# A nanobody against an Arthrobacter helix-turn-helix protein

A phenylalanine on one of the target's helices offers a broad, oily face to a binder, flanked by leucines and followed along the helix by several alanines. It belongs to an HTH cro/C1-type domain-containing protein from Arthrobacter sp. U41, of which this sequence may be one domain.

Target: MASSMSEAIRGHMGRQHLSGNRLAAMAGVSQNYMAKRLRDDAPLTLDDVESISAALGVPVLALFNETAQLAAKRRLVLIRDTN

Starting nanobody: QVQLQESGGGLVQAGGSLRLSCAASGSDSSIYPMGWYRQAPGKEREFVAGILSSGTTLYADSVKGRFTISRDNAKNTVYLQMNSLKPEDTAVYYCAVFTVSRDRGGRVVVAPLPYWGQGTQVTVSS

Every structure and binding outcome here comes from computation, not measurement. Numbering is sequential along each chain and follows no antibody scheme.

At the start, the binder's Tyr32, Pro33, Phe98 and Val110 surround that phenylalanine, target Phe64. Of the binder's three variable loops, CDR2 covers target Leu61, while CDR3 forms backbone hydrogen bonds with target Leu44 and Leu46. Each step mutates the best binder so far, the running best, and is judged against it.

## The margins of CDR2 and CDR3

Step 1 is Ile51Met, in CDR2, where the isoleucine only grazes target Leu61. Carrying Ile51Met, the binder is predicted to attach less firmly, so Ile51 stays. Methionine grazes the same leucine, and the contacts do not explain the loss.

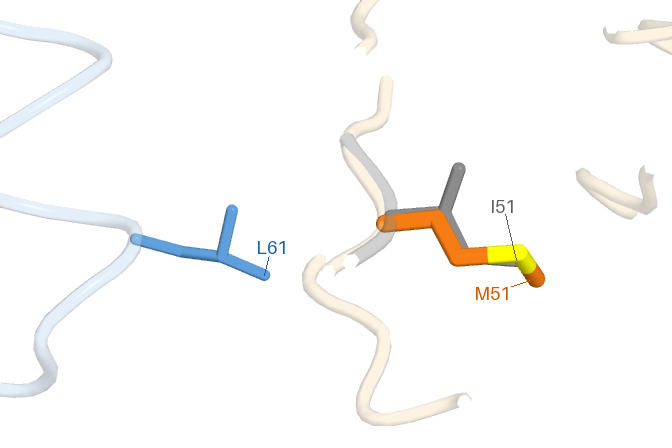
Ile51Met beside target Leu61, with the old side chain gray, the new one orange and the target blue. Here and below, any dashes link polar atoms that lie close in one sampled model; the discussion ignores those that don't recur across predictions.

Step 2 is Leu113His, in CDR3, where the leucine brushes target Ser4 and Ala71. The prediction is that Leu113His strengthens binding, and it joins the running best. Histidine makes no lasting contact with the target. A more polar side chain may simply suit a position where leucine finds little to bury itself against.

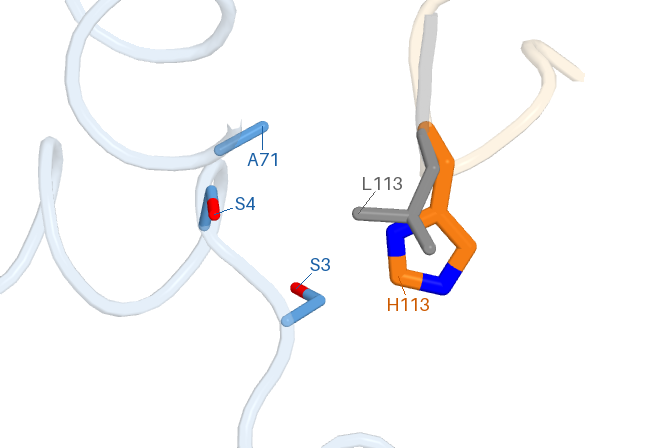
Leu113His with target Ser3, Ser4 and Ala71.

Step 3 pairs Thr57Phe with the reversal His113Leu. Thr57, in CDR2, lightly touches target Leu61, while His113 has no steady partner. Predicted binding trails that of the running best by a wide margin, and neither mutation is kept. The variant cannot be placed reliably on the target. Step 2 suggests that the reversal costs something, but the phenylalanine's share is not separately tested.

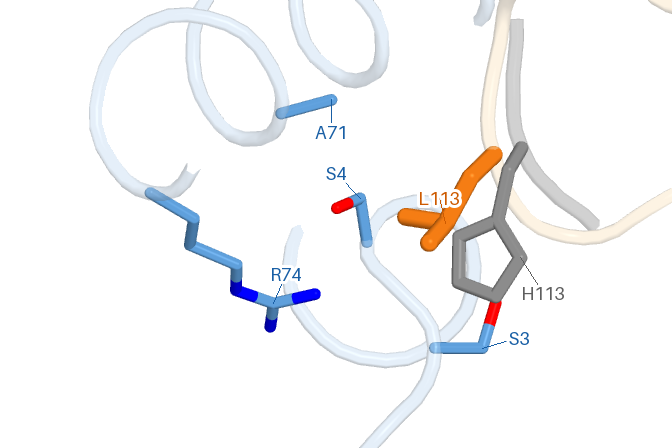
His113Leu with target Ser3, Ser4, Ala71 and Arg74.

Step 4, Ile51Pro, again replaces the isoleucine at the edge of target Leu61. Modelled binding after Ile51Pro is much weaker, and the mutation is dropped. No dependable bound arrangement emerges. Proline restricts the backbone and lacks an amide hydrogen, so it may distort the start of CDR2.

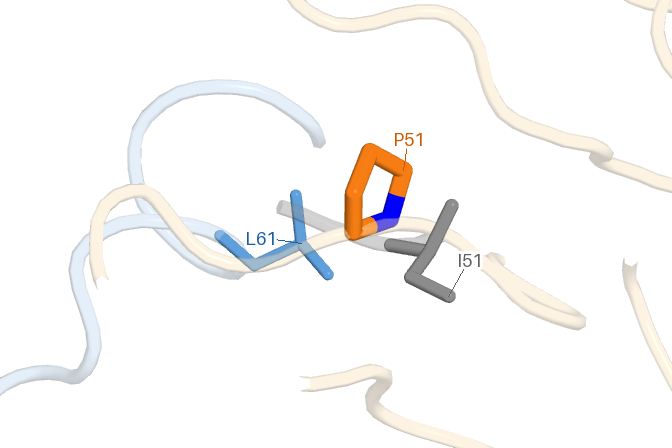
Ile51Pro beside target Leu61.

## Loop contacts around target Leu61 and Thr45

Step 5 is Leu58Phe, at a CDR2 leucine resting on target Leu61 and Ala62. With this mutation, the binder is expected to attach far less firmly, so Leu58 stays. The model finds no convincing placement, perhaps because a rigid ring needs more room than this part of the helix allows.

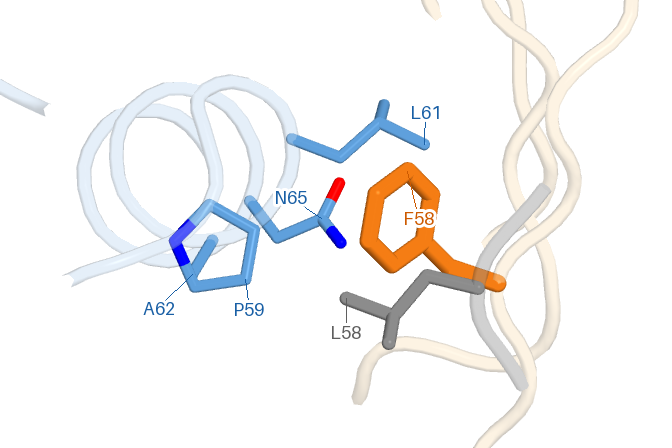
Leu58Phe, overlaid on the earlier pose, with target Pro59, Leu61, Ala62 and Asn65.

Step 6 is Arg107Ile, in CDR3. The arginine lies against target Thr45, close to the like charge of target Arg37. The computation suggests that Arg107Ile greatly weakens binding, and it is discarded. The bound position becomes uncertain. Whatever repulsion is relieved, a branched hydrocarbon probably suits this polar patch poorly.

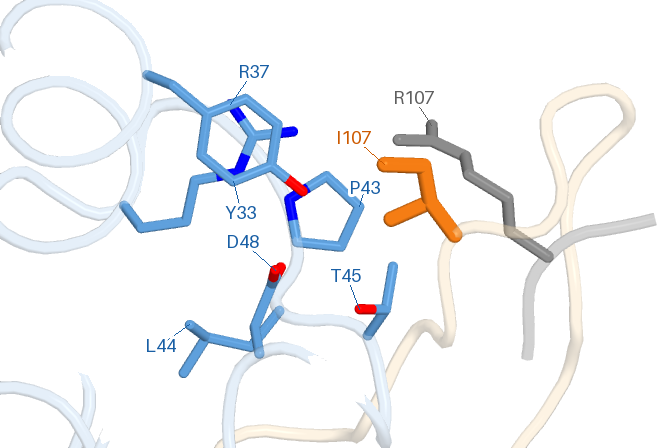
Arg107Ile, overlaid on the earlier pose, with target Tyr33, Arg37, Thr45 and Asp48.

Step 7 is Leu52Trp, at a CDR2 leucine that sits against target Leu61. The variant's computed binding falls behind that of the running best, which keeps Leu52. Tryptophan contacts target Leu46, Val60 and Phe64 instead, while binder Tyr32 loses its hold on Phe64. The large ring seems to gain its reach at a neighbor's expense.

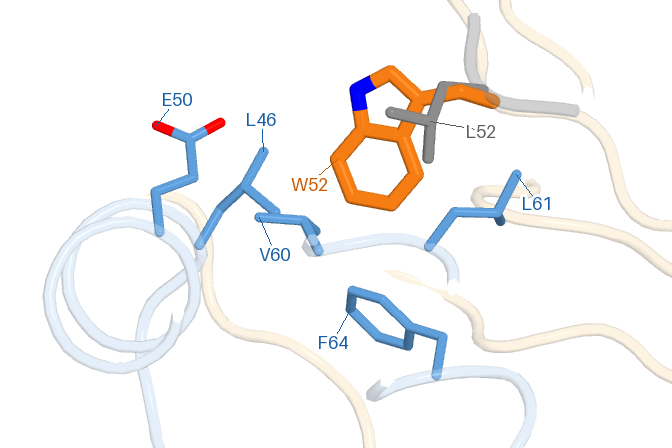
Leu52Trp with target Leu46, Val60, Leu61 and Phe64.

## The cluster on target Phe64

Step 8 is Pro33Val, in CDR1, where the proline leans on target Phe64. Predicted binding after Pro33Val is stronger, and the mutation is carried forward alongside His113. Valine keeps the Phe64 contact. Elsewhere, binder Phe47 gains a backbone hydrogen bond to target Gln69, and binder Pro114 leaves target Ala68. A similarly small hydrophobic residue with a freer backbone may let the nanobody settle more favorably.

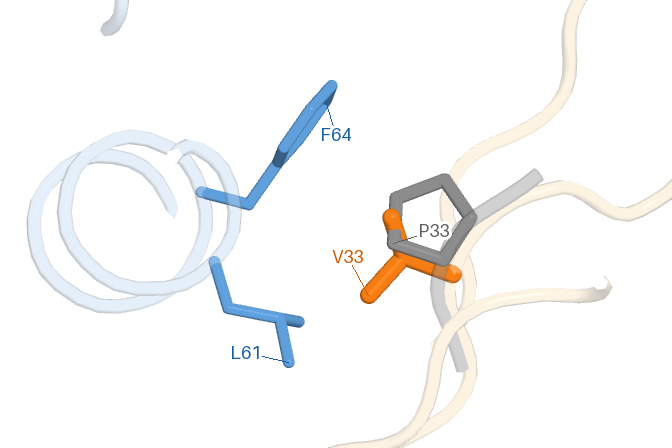
Pro33Val with target Leu61 and Phe64.

Step 9 is Phe98Trp, at a CDR3 ring lying across target Phe64, Thr67 and Ala68. Carrying tryptophan, the binder is predicted to hold less firmly, so Phe98 stays. The new ring has the same partners, and binder Pro114 regains Ala68, but binder Tyr37 and Phe47 both lose target Gln69. The extra bulk may nudge the framework away from the helix.

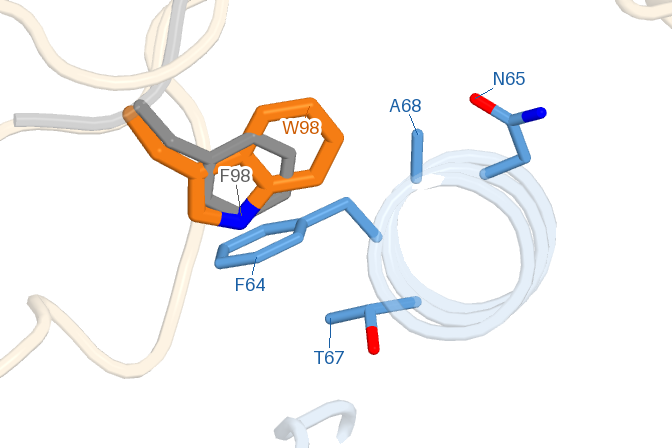
Phe98Trp with target Phe64, Thr67 and Ala68.

## The start of CDR2

Step 10 combines Gly50Asp and His113Ile. Gly50 just reaches target Leu61, and His113 has no stable contact. The model indicates that the pair weakens binding sharply, and both are dropped. The nanobody adopts a different pose, with Asp50 lying against target Leu61 and hydrogen bonding to the backbone of Val60 and Leu61, while Ile113 skims target Ala68. Satisfying a charged group here may disturb the original fit, though neither mutation is tested alone.

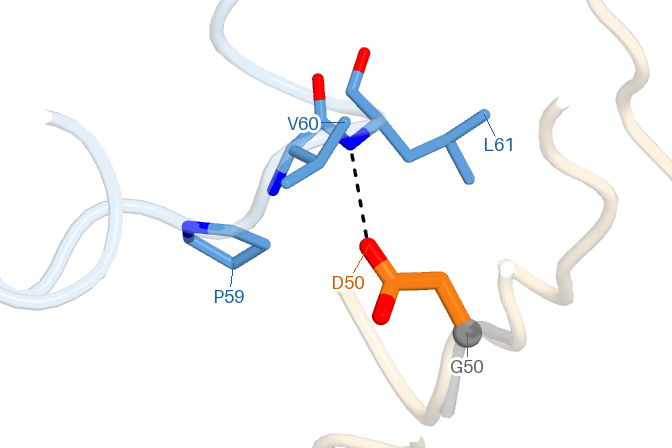
Gly50Asp with target Pro59, Val60 and Leu61, the old binder overlaid on the new pose.

Step 11 combines Ile51Leu and Leu52Pro, at residues that respectively graze and press on target Leu61. Modelled binding falls far short of the running best, which is unchanged. Neither new residue holds a target contact, binder Leu58 loses target Ala62, and binder Phe47 loses its bond to target Gln69. Proline may deform the loop, but the two effects cannot be separated.

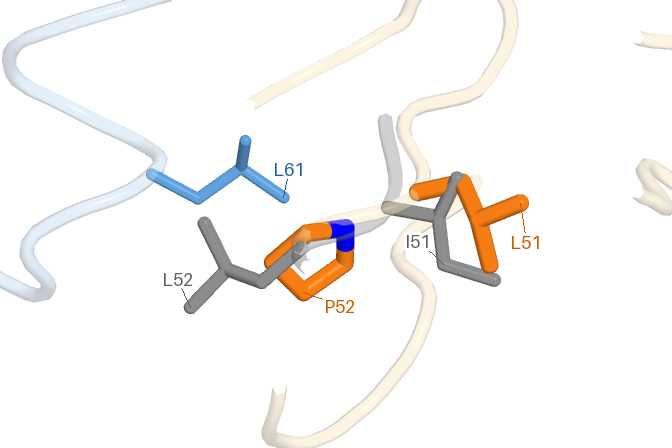
Ile51Leu and Leu52Pro beside target Leu61.

## From target Thr45 and Leu46 across to Leu61

Step 12 is Arg107Gln. In the current running best, the arginine rests on target Thr45 and hydrogen bonds to target Tyr33. Computed binding after Arg107Gln is about the same, so Arg107 stays. Glutamine keeps the Thr45 contact without that bond. Read alongside step 6, this suggests that a flexible, polar side chain matters more here than positive charge.

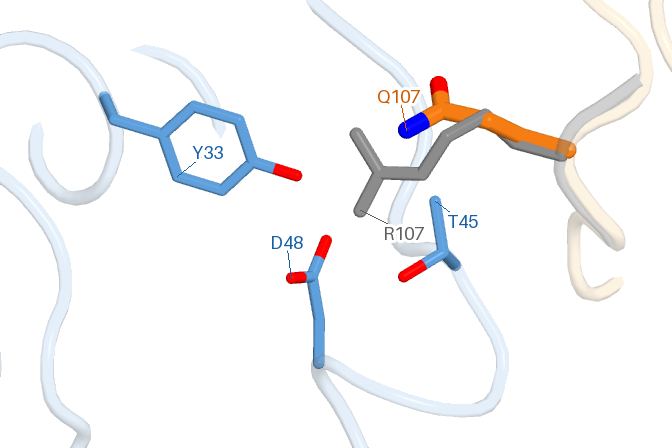
Arg107Gln with target Tyr33, Thr45 and Asp48.

Step 13 is Tyr32Arg, in CDR1, where the tyrosine spans target Leu46 and Phe64. With arginine there, the binder is expected to attach less firmly, and Tyr32 is retained. Arginine only brushes Leu46. Binder Phe47 loses its bond to target Gln69, although binder Pro114 regains target Ala68. A charged side chain is probably a poor cover for this oily patch.

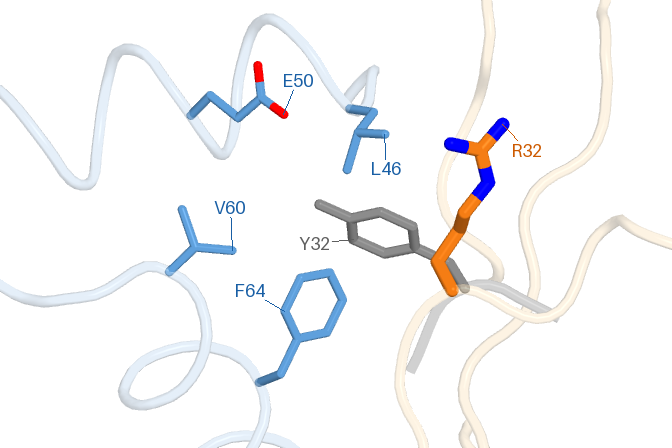
Tyr32Arg with target Leu46, Glu50, Val60 and Phe64.

Step 14, Leu52Phe, returns to a CDR2 leucine seated on target Leu61. The prediction is that Leu52Phe weakens binding greatly, and it is set aside. The ring touches target Val60 as well as Leu61, but binder Tyr37 and Phe47 lose target Gln69, and binder Leu58 loses target Ala62. As with tryptophan, an aromatic group here seems to unsettle contacts elsewhere.

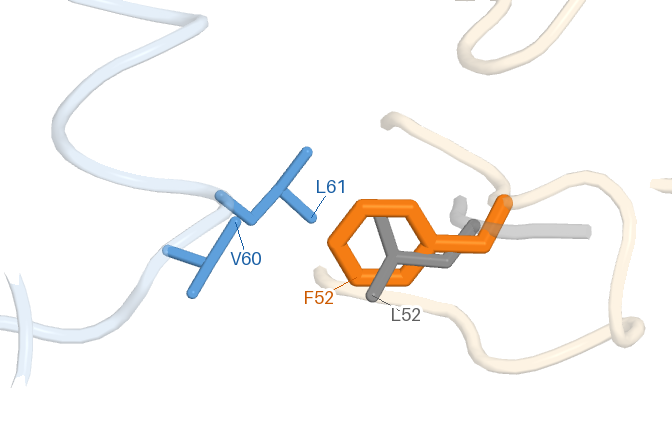
Leu52Phe with target Val60 and Leu61.

Step 15 is Val108Ala, in CDR3. The valine nestles against target Leu46, and their backbones share a hydrogen bond. Predicted binding resembles that of the running best, which keeps Val108. Alanine preserves both interactions, and binder Pro114 picks up target Ala68. The backbone probably does most of the work at this position.

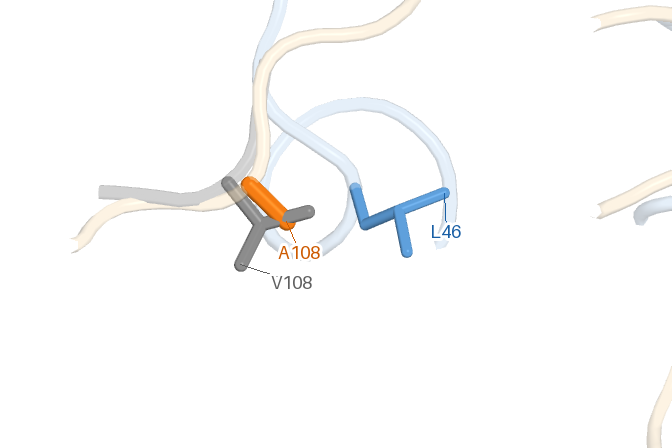
Val108Ala beside target Leu46.

Step 16 combines Ile51Val and Leu58Gly. Ile51 skims target Leu61, while Leu58 lies on both Leu61 and Ala62. Modelled binding after the pair is stronger, and both enter the running best. Each new residue makes only glancing contact with Leu61, so added packing cannot explain the gain. Less bulk may let CDR2 sit more comfortably, which would fit step 5, but neither mutation can take the credit alone.

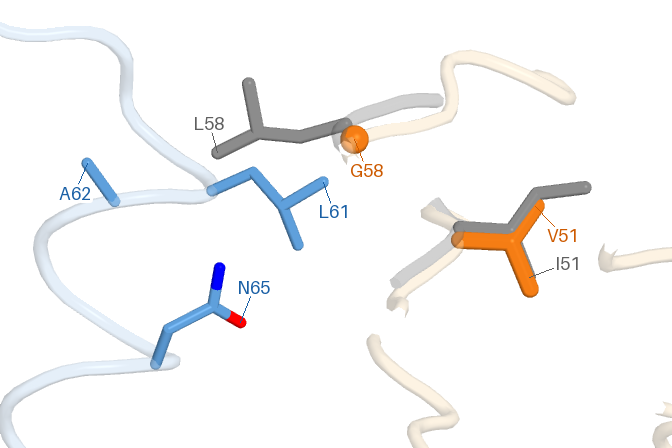
Ile51Val and Leu58Gly with target Leu61, Ala62 and Asn65.

Step 17, Tyr32Phe, removes the hydroxyl from the CDR1 ring covering target Leu46 and Phe64. Carrying Tyr32Phe, the binder is predicted to attach about as firmly, so Tyr32 stays. Phenylalanine keeps both contacts, suggesting that the hydroxyl adds little.

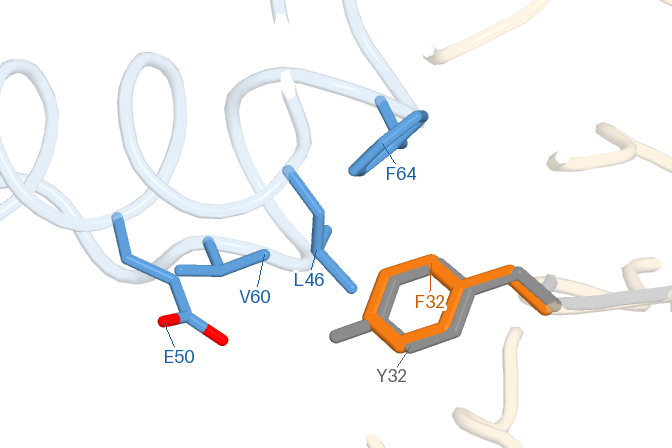
Tyr32Phe with target Leu46, Glu50, Val60 and Phe64.

Step 18 is Thr57Val, at the CDR2 threonine on the fringe of target Leu61. The computation suggests that Thr57Val leaves binding essentially unchanged, and it is not adopted. Valine has nearly the same shape and makes the same faint contact, so this hydroxyl also appears dispensable.

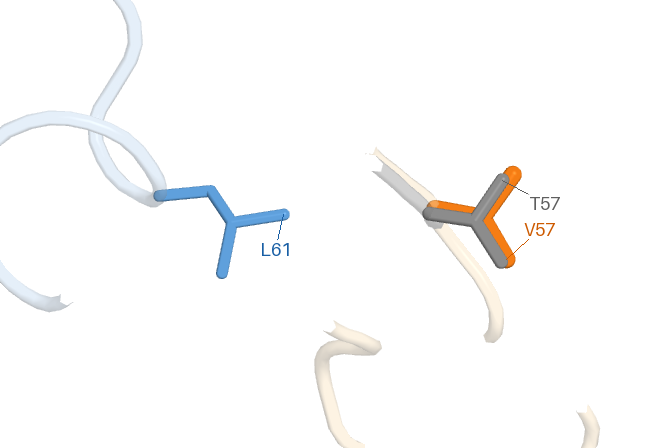
Thr57Val beside target Leu61.

Step 19, Tyr32Ile, replaces the ring on target Leu46 and Phe64 with a branched aliphatic chain. Expected binding after Tyr32Ile is about the same, and Tyr32 remains. Isoleucine gives up Leu46 but keeps Phe64. Together with the arginine and phenylalanine variants, this suggests that hydrophobic contact with Phe64 matters more than aromaticity.

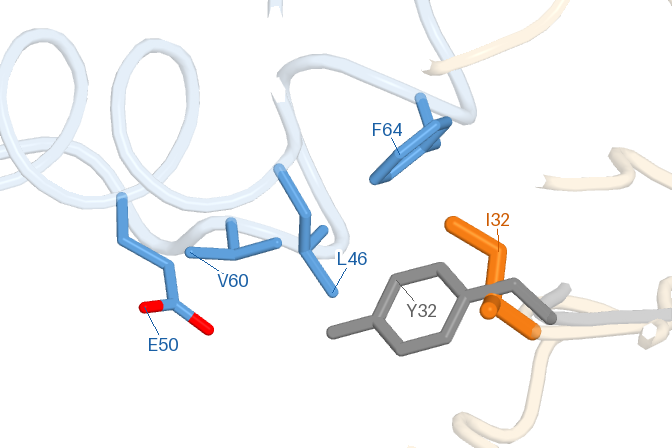
Tyr32Ile with target Leu46, Glu50, Val60 and Phe64.

## The interface as a whole

The overall best design comes from step 16 and carries Pro33Val, Ile51Val, Leu58Gly and Leu113His. It is predicted to bind far better than the starting nanobody, and its interface is modelled with confidence.

Final nanobody: QVQLQESGGGLVQAGGSLRLSCAASGSDSSIYVMGWYRQAPGKEREFVAGVLSSGTTGYADSVKGRFTISRDNAKNTVYLQMNSLKPEDTAVYYCAVFTVSRDRGGRVVVAPHPYWGQGTQVTVSS

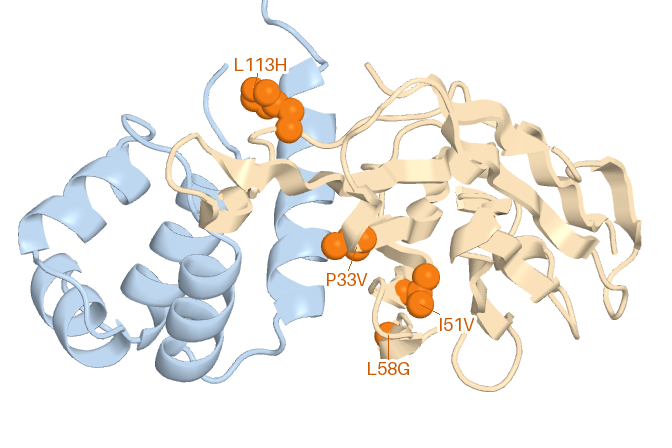
The final complex, with the target pale blue, the binder pale orange and side chains that differ from the start as orange spheres.

The predictions favor a hydrophobic cover of moderate size over target Phe64 and Leu46. On the binder, that means tyrosine, phenylalanine or isoleucine at 32, valine over proline at 33, and phenylalanine over tryptophan at 98. Against target Leu61, they favor leucine at 52, with valine at 51 and glycine at 58 as a pair.

In CDR3, binder residues 108 and 110 bond to the backbone of target Leu46 and Leu44, and alanine serves about as well as valine at 108. Position 107 accepts arginine or glutamine, and 113 does better with histidine than leucine. The binder's framework, never mutated here, also carries the interface: Tyr37, Phe47 and Trp116 line the target helix from Asn65 to Ala72, and binder Glu44 forms a salt bridge with target Lys73.

The predictions argue against aromatic bulk at binder positions 52 and 58, proline or methionine at 51, arginine at 32 and isoleucine at 107. Aspartate at 50 and proline at 52 are suspect too, though each appears only in a pair. Overall, they favor compact side chains that preserve the surrounding fit over larger ones that reach more of the target.